Nanobody substitutions against a bacterial topoisomerase II

The target is a protein from Gammaproteobacteria identified as topoisomerase II, and the sequence used here may represent just one domain. Its binding site combines a helical face with an adjoining loop. The binder is a 126-residue nanobody, numbered sequentially along its chain rather than by an antibody convention. All structures and binding effects described here are computed, and none has been measured.

Target sequence: MTTLRIRLELSPAQCLAYYRGVKQAVVARAEDGRTVRFPASELRRFVTPAGVHGSFELRYDDNNKLVSLRRLA

Starting nanobody: QVQLQESGGGLVQAGGSLRLSCAASGNVSNIVAMGWYRQAPGKERELVASIDREGSTTYADSVKGRFTISRDNAKNTVYLQMNSLKPEDTAVYYCAALYDDSSGDPDDDYGATVYWGQGTQVTVSS

Structure prediction before any mutation:
Amino acid sequence: MTTLRIRLELSPAQCLAYYRGVKQAVVARAEDGRTVRFPASELRRFVTPAGVHGSFELRYDDNNKLVSLRRLA
Amino acid sequence: QVQLQESGGGLVQAGGSLRLSCAASGNVSNIVAMGWYRQAPGKERELVASIDREGSTTYADSVKGRFTISRDNAKNTVYLQMNSLKPEDTAVYYCAALYDDSSGDPDDDYGATVYWGQGTQVTVSS
Repeated sequence: MTTLRIRLELSPAQCLAYYRGVKQAVVARAEDGRTVRFPASELRRFVTPAGVHGSFELRYDDNNKLVSLRRLA
Repeated sequence: QVQLQESGGGLVQAGGSLRLSCAASGNVSNIVAMGWYRQAPGKERELVASIDREGSTTYADSVKGRFTISRDNAKNTVYLQMNSLKPEDTAVYYCAALYDDSSGDPDDDYGATVYWGQGTQVTVSS
């Protein structure tokens, strides 16, 4: 089980690209410097009028499969 | 093309309740998400609660368990039920809507527009 933290600062326009399905994956930099990729569908429930902002936790199993994405703050 | 009208603010004692309403009018079919933001004097505007077209909700940590956002699709209206109010909840509360402008420039910026209401004052006395 691997846990990574990322900071997201997505504009409303960037969120609409994910919400409409135009972009399928989110690529972000974790706090430890690793580049992470996860399905954009995982962000749809966090969309607000001003976009997506905050810190998020990603958890991966031992096969590098995403187990969860949750908002920290 | 979209107008947002807030109502329901006012003065209330700590521990009390208020219900805010935000009615959307105009071209409402392309609204993707609606929500409530607040701004206290000397502070930046912050998210309070949001609800998307599919009903998924987001809350600020400071209001979880006390505030509930809901929507009435027939009236194109979102509500914020505010319970157990505290003096630190005192702020101007703004309704916001994310509009998917499919008639914009879809190649580069996807036509996003954010509409804001005029604001409604909520004052919680100790």

The target's helices contribute P12, A13, L16, Y19, R20 and R44 to F46. The loop runs from V47 to A50, and a strand supplies R71. Initially, the nanobody's CDR1 and CDR3 cover the helical face, CDR2 reaches target R45 and T48, and framework Y37 hydrogen-bonds to target T48 and the backbone of target A50. Each trial modifies the working design, meaning the best one so far, and is compared with it.

Trial 1. Y110->F removes the hydroxyl from a CDR3 tyrosine that rests against target A17 and V22. The substitution seems neutral for predicted binding and is not kept. The variant cannot be placed reliably on the target, so the suggestion that the hydroxyl is dispensable remains tentative.

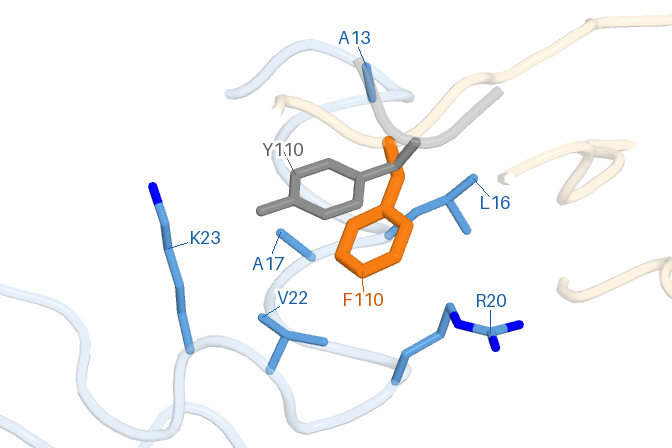
Y110->F near target A17 and V22, with the old side chain in gray, the new one in orange and target residues in blue. The close-ups each come from a single predicted structure, whose polar contacts are dashed; some don't hold up in repeat predictions, and the text doesn't count them.

Trial 2. S56->W enlarges a CDR2 serine that touches target R45. The variant is predicted to bind better than the working design and replaces it. W56 keeps the R45 contact, and binder A33 now meets target T48. The broad indole ring probably covers more of the long arginine side chain than serine can.

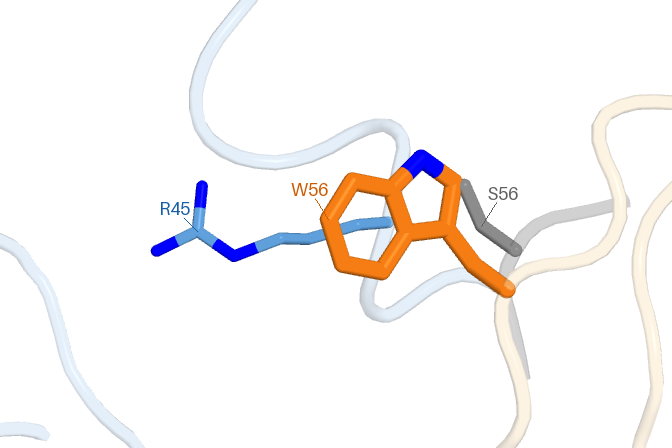
S56->W beside target R45.

Trial 3. A33->V, G35->R, S50->Y and D109->W are made together. Binder A33 and S50 contact target T48, while G35 grazes target P49 and D109 grazes target A13. The prediction is a large loss of binding, and the set is discarded. No reliable binding arrangement emerges. Every replacement adds bulk, so crowding is plausible, but no single substitution can be blamed.

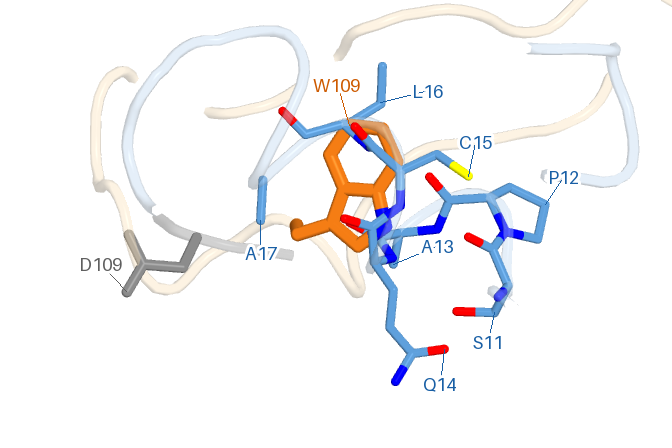
D109->W near target P12, A13 and L16, with the variant overlaid on the earlier design's pose.

Trial 4. M34->I puts a branched side chain at a CDR1 position only marginally in contact with target P49. The variant is expected to bind about as tightly as the working design, which stays unchanged. I34 is equally peripheral. This position usually faces a nanobody's core, which may explain the tolerance.

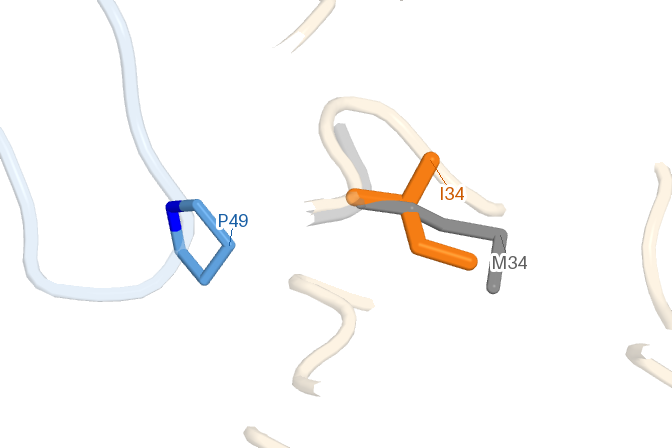
M34->I near target P49.

Trial 5. D52->E lengthens a CDR2 acid that just reaches target R44 and R45. The substitution is predicted to help binding and is carried forward. E52 hydrogen-bonds to target Y19 and lies against target R44. The extra methylene apparently brings partners within reach while preserving a negative charge suited to these arginines.

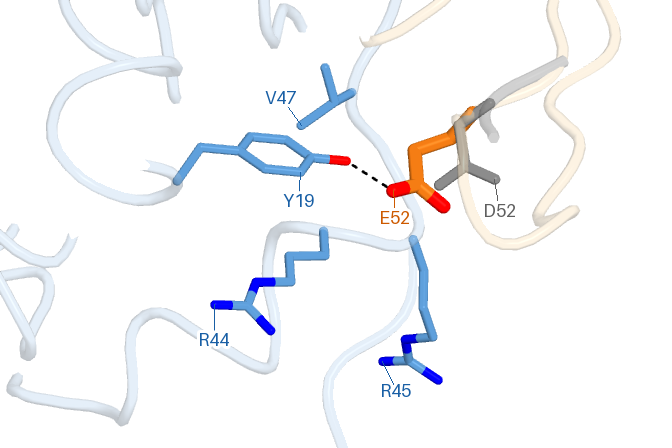
D52->E among target Y19, R44, R45 and V47.

Trial 6. G35->T adds a side chain where the binder's glycine skims target P49. Modelled binding is far worse than that of the working design, so glycine stays. The variant has no dependable placement on the target. There may be too little room here for a branched side chain, which would also fit the result for the set containing G35->R.

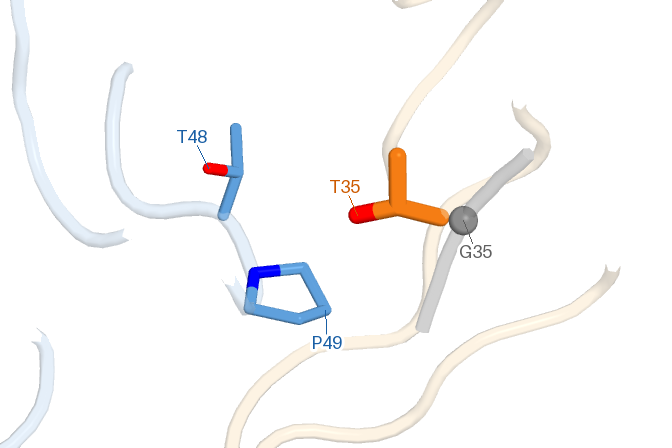
G35->T beside target T48 and P49.

Trial 7. G111->D places an acid in CDR3, where the glycine backbone hydrogen-bonds to target R20. The predicted effect on binding is negligible, and the substitution is not adopted. D111 makes only glancing contact with target A13, L16 and R20. Putting an acid near an arginine does not guarantee a salt bridge, because the charged groups must also be positioned to meet.

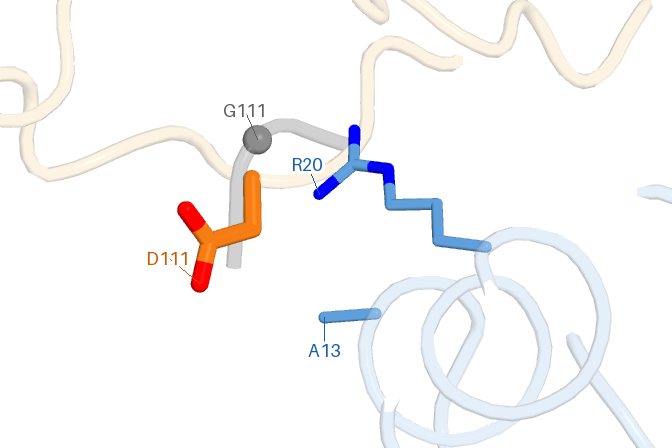
G111->D near target A13 and R20.

Trial 8. A96->V enlarges an alanine at the base of CDR3 that sits against target P49. The variant is predicted to bind less tightly than the working design and is set aside. V96 still touches P49, but binder Y37 loses both its contact with that proline and its hydrogen bonds to target T48 and A50. The added methyl groups probably disturb the fit of the target loop against the framework.

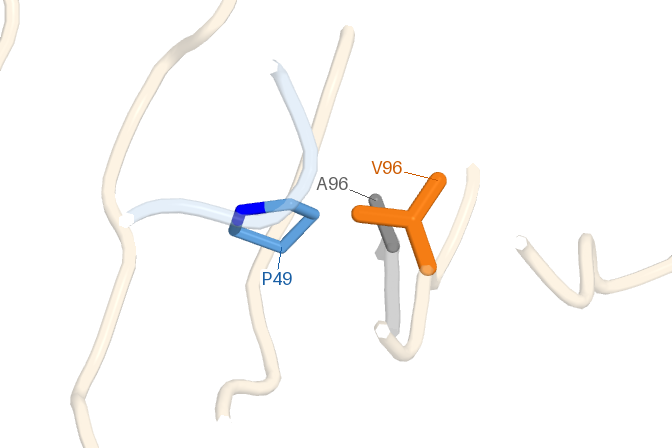
A96->V beside target P49.

Trial 9. L98->I, Y99->F, S102->T and Y110->F are conservative changes in CDR3. Binder L98 contacts target P12, L16 and P49, and Y110 now contacts target A13. Y99 brushes target L16, and S102 brushes target R20. Together the substitutions seem to hurt predicted binding severely, and none is kept. The bound arrangement is uncertain. Reshaping the well-connected L98 is a possible cause, but it is not tested alone.

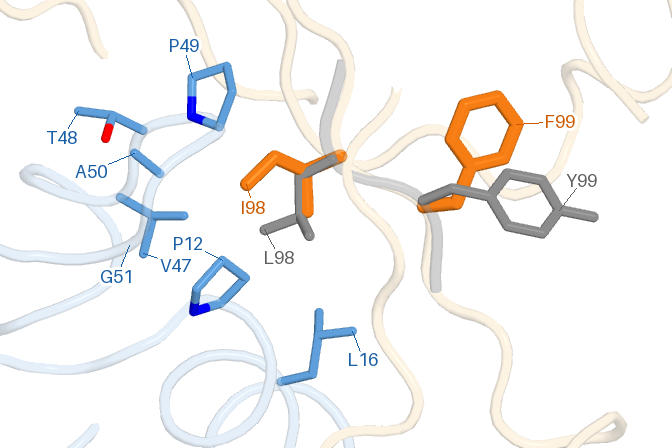
L98->I and Y99->F near target P12, L16 and P49, with the variant overlaid on the earlier design's pose.

Trial 10. A112->S adds a hydroxyl to a CDR3 residue touching target P12, A13 and L16. The variant and the working design are predicted to bind about equally well, and alanine stays. S112 retains the A13 and L16 contacts but leaves P12. This largely nonpolar patch appears to accept a small polar group without rewarding it.

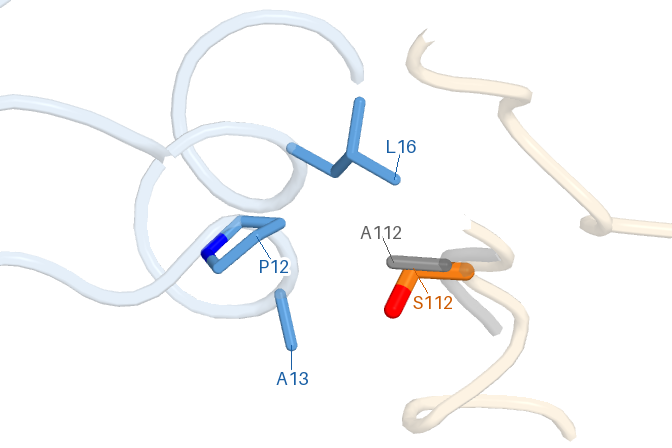
A112->S beside target P12, A13 and L16.

Trial 11. Y110->G removes the binder side chain that lies against target A13. The computed result is essentially no change in binding, and the substitution is not retained. The G110 backbone hydrogen-bonds to target R20, and binder E54 gains contact with target R44. Either the ring contributes little or these new contacts make up for its loss.

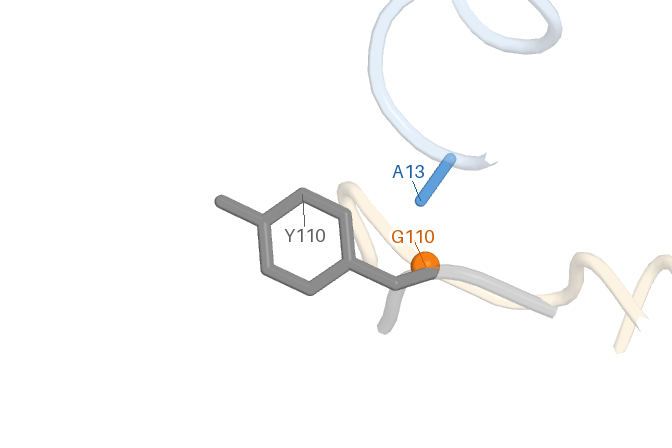
Y110->G near target A13.

Trial 12. L98->P, Y99->W, D108->G and Y110->P alter CDR3 together. Binder L98 bridges target P12, L16 and P49, and Y110 touches target A13, while Y99 and D108 lightly contact target L16 and R20, respectively. The variant is expected to bind far less tightly than the working design and is dropped. Its position on the target is unresolved. Proline restricts the backbone and glycine loosens it, so the combination may distort CDR3.

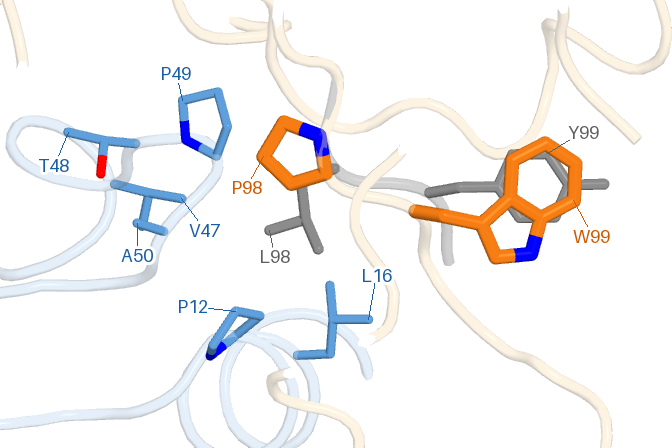
L98->P and Y99->W near target P12, L16 and P49, with the variant overlaid on the earlier design's pose.

Trial 13. A96->M introduces a long, flexible side chain where the binder's alanine meets target P49. The substitution is predicted to hurt binding greatly, so alanine remains. No trustworthy complex emerges. Together with the valine result, this suggests that space is limited whether or not the side chain is branched.

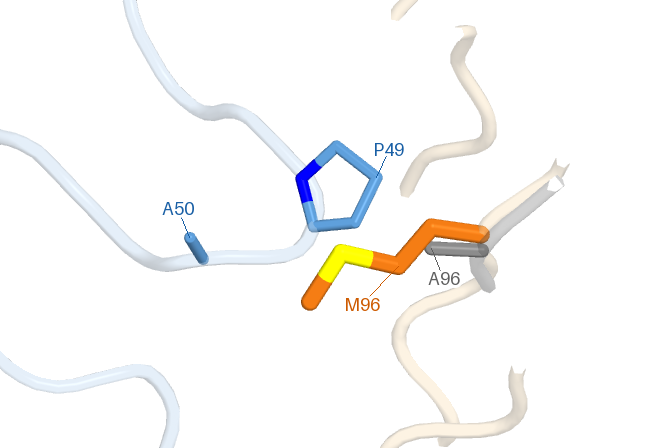
A96->M beside target P49 and A50.

Trial 14. D100->I replaces a CDR3 acid that touches target L16 and forms a salt bridge with target R20. The variant has better predicted binding and becomes the working design. I100 lies against target L16 and Y19, the backbones of binder D101 and D105 hydrogen-bond to R20, and binder E52 gains contact with target R45. Meanwhile binder V32 and L98 lose contact with L16, and E52 loses its hydrogen bond to Y19. Isoleucine probably suits the hydrophobic patch better than a charge does, while backbone carbonyls can still satisfy R20.

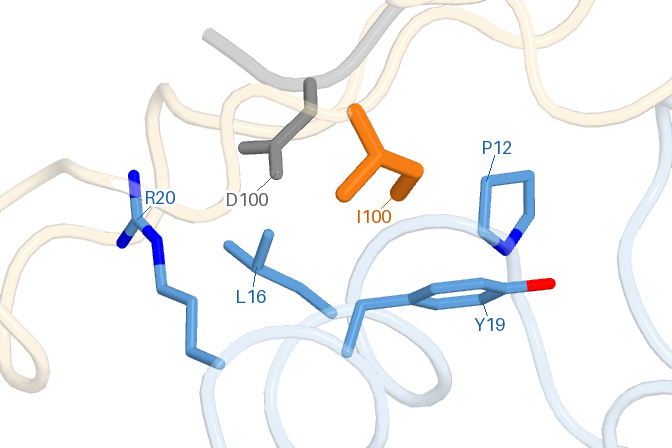
D100->I among target P12, L16, Y19 and R20.

Trial 15. A96->T puts a branched, polar residue in place of the binder alanine against target P49. The prediction is sharply reduced binding, and the substitution is not carried forward. T96 keeps the P49 contact, but binder Y37 loses its own, and binder T58 separates from target R71. Valine, methionine and threonine differ in shape and polarity, so their greater size is the simplest shared explanation.

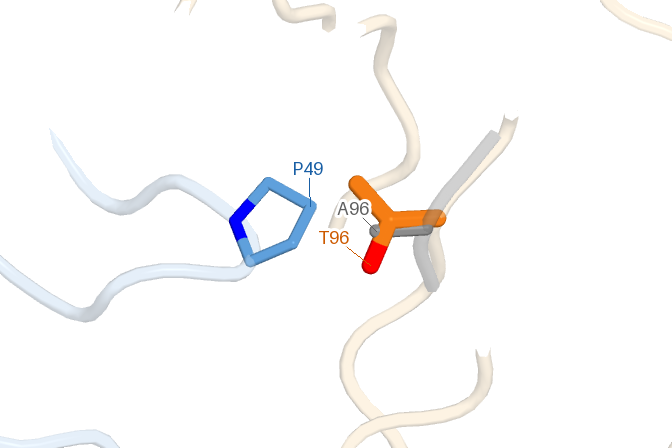
A96->T beside target P49.

Trial 16. G104->Y adds an aromatic ring at a CDR3 position on the fringe of target R20. The variant is predicted to bind less tightly than the working design, and glycine is retained. Y104 finds no lasting partner on the target, while binder E52 regains its hydrogen bond to target Y19 and leaves target R45. These contacts do not clearly explain the decline, although the loop may need glycine's flexibility.

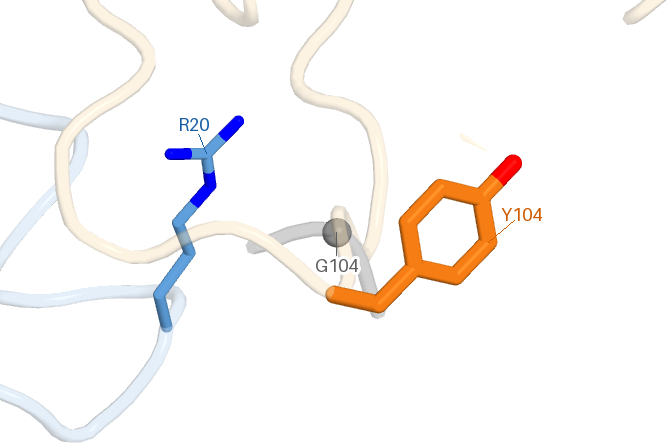
G104->Y near target R20.

Trial 17. A33->Q, S50->W, T58->V and A97->W are combined. Binder A33 touches target V47 and T48, S50 touches T48, T58 touches T48 and R71, and A97 grazes target P49. The set seems highly damaging to predicted binding and is discarded. The variant cannot be positioned with confidence. As in trial 3, larger residues may crowd the target loop, but their individual effects cannot be separated.

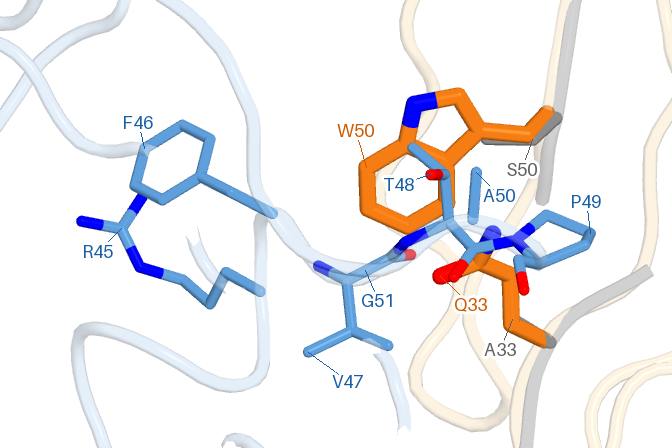
A33->Q and S50->W near target V47, T48 and P49, with the variant overlaid on the earlier design's pose.

Trial 18. S103->G, D108->S, Y110->S and V114->T are made together in CDR3. Binder S103 and Y110 have no persistent target contact at this stage, the D108 backbone hydrogen-bonds to target R20, and V114 touches target P12. The variant is predicted to bind better and becomes the working design. G103 stays clear of the target, S108 preserves the backbone bond to R20, and S110 adds another. T114 contacts target P49 and hydrogen-bonds to its backbone, which valine's side chain cannot do. The new hydrogen bonds plausibly help, but the gain belongs to the set as a whole.

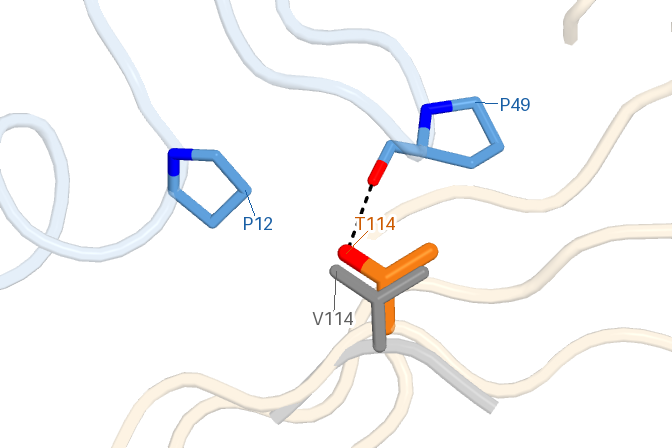
V114->T near target P12 and P49.

The best design overall is that of trial 18, carrying D52->E, S56->W, D100->I, S103->G, D108->S, Y110->S and V114->T. Its predicted binding is far better than that of the starting nanobody, and its interface is modelled with confidence.

Final nanobody: QVQLQESGGGLVQAGGSLRLSCAASGNVSNIVAMGWYRQAPGKERELVASIEREGWTTYADSVKGRFTISRDNAKNTVYLQMNSLKPEDTAVYYCAALYIDSGGDPDSDSGATTYWGQGTQVTVSS

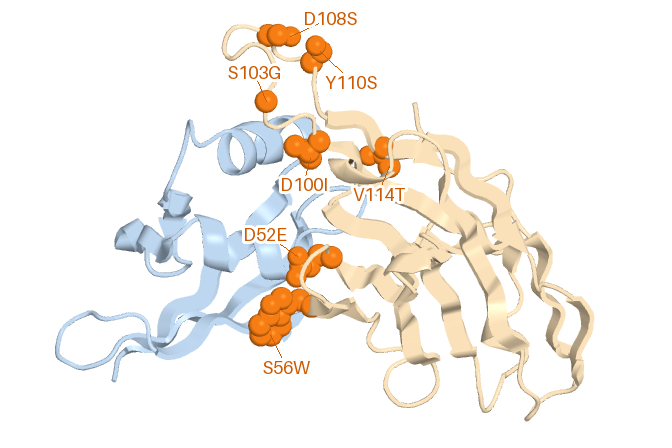
The final complex, with the target in pale blue, the binder in pale orange and side chains that differ from the start as orange spheres.

Around the target's V47 to A50 loop, the predictions favor a close fit. Binder G35 and A96 should stay small, with room for Y37 to hydrogen-bond to the loop. Binder A33, S50 and T58 cradle target T48, and L98 spans target P12 and P49. These are prudent to preserve, although they are changed only in combinations. Binder T114 offers a hydroxyl to the loop's backbone, but its benefit is not isolated.

On the helices, the predictions favor a hydrophobic side chain at binder position 100 against target L16 and Y19. Near target R44 and R45, they favor the longer acid at binder position 52 and a broad aromatic ring at 56. Target R20 is served by the backbones of binder residues 101, 105, 108 and 110, with no evident need for a salt bridge or for a ring at 110. The changes to avoid are added bulk beside target T48 and P49, tyrosine in place of binder G104, and extensive remodelling of CDR3 around L98.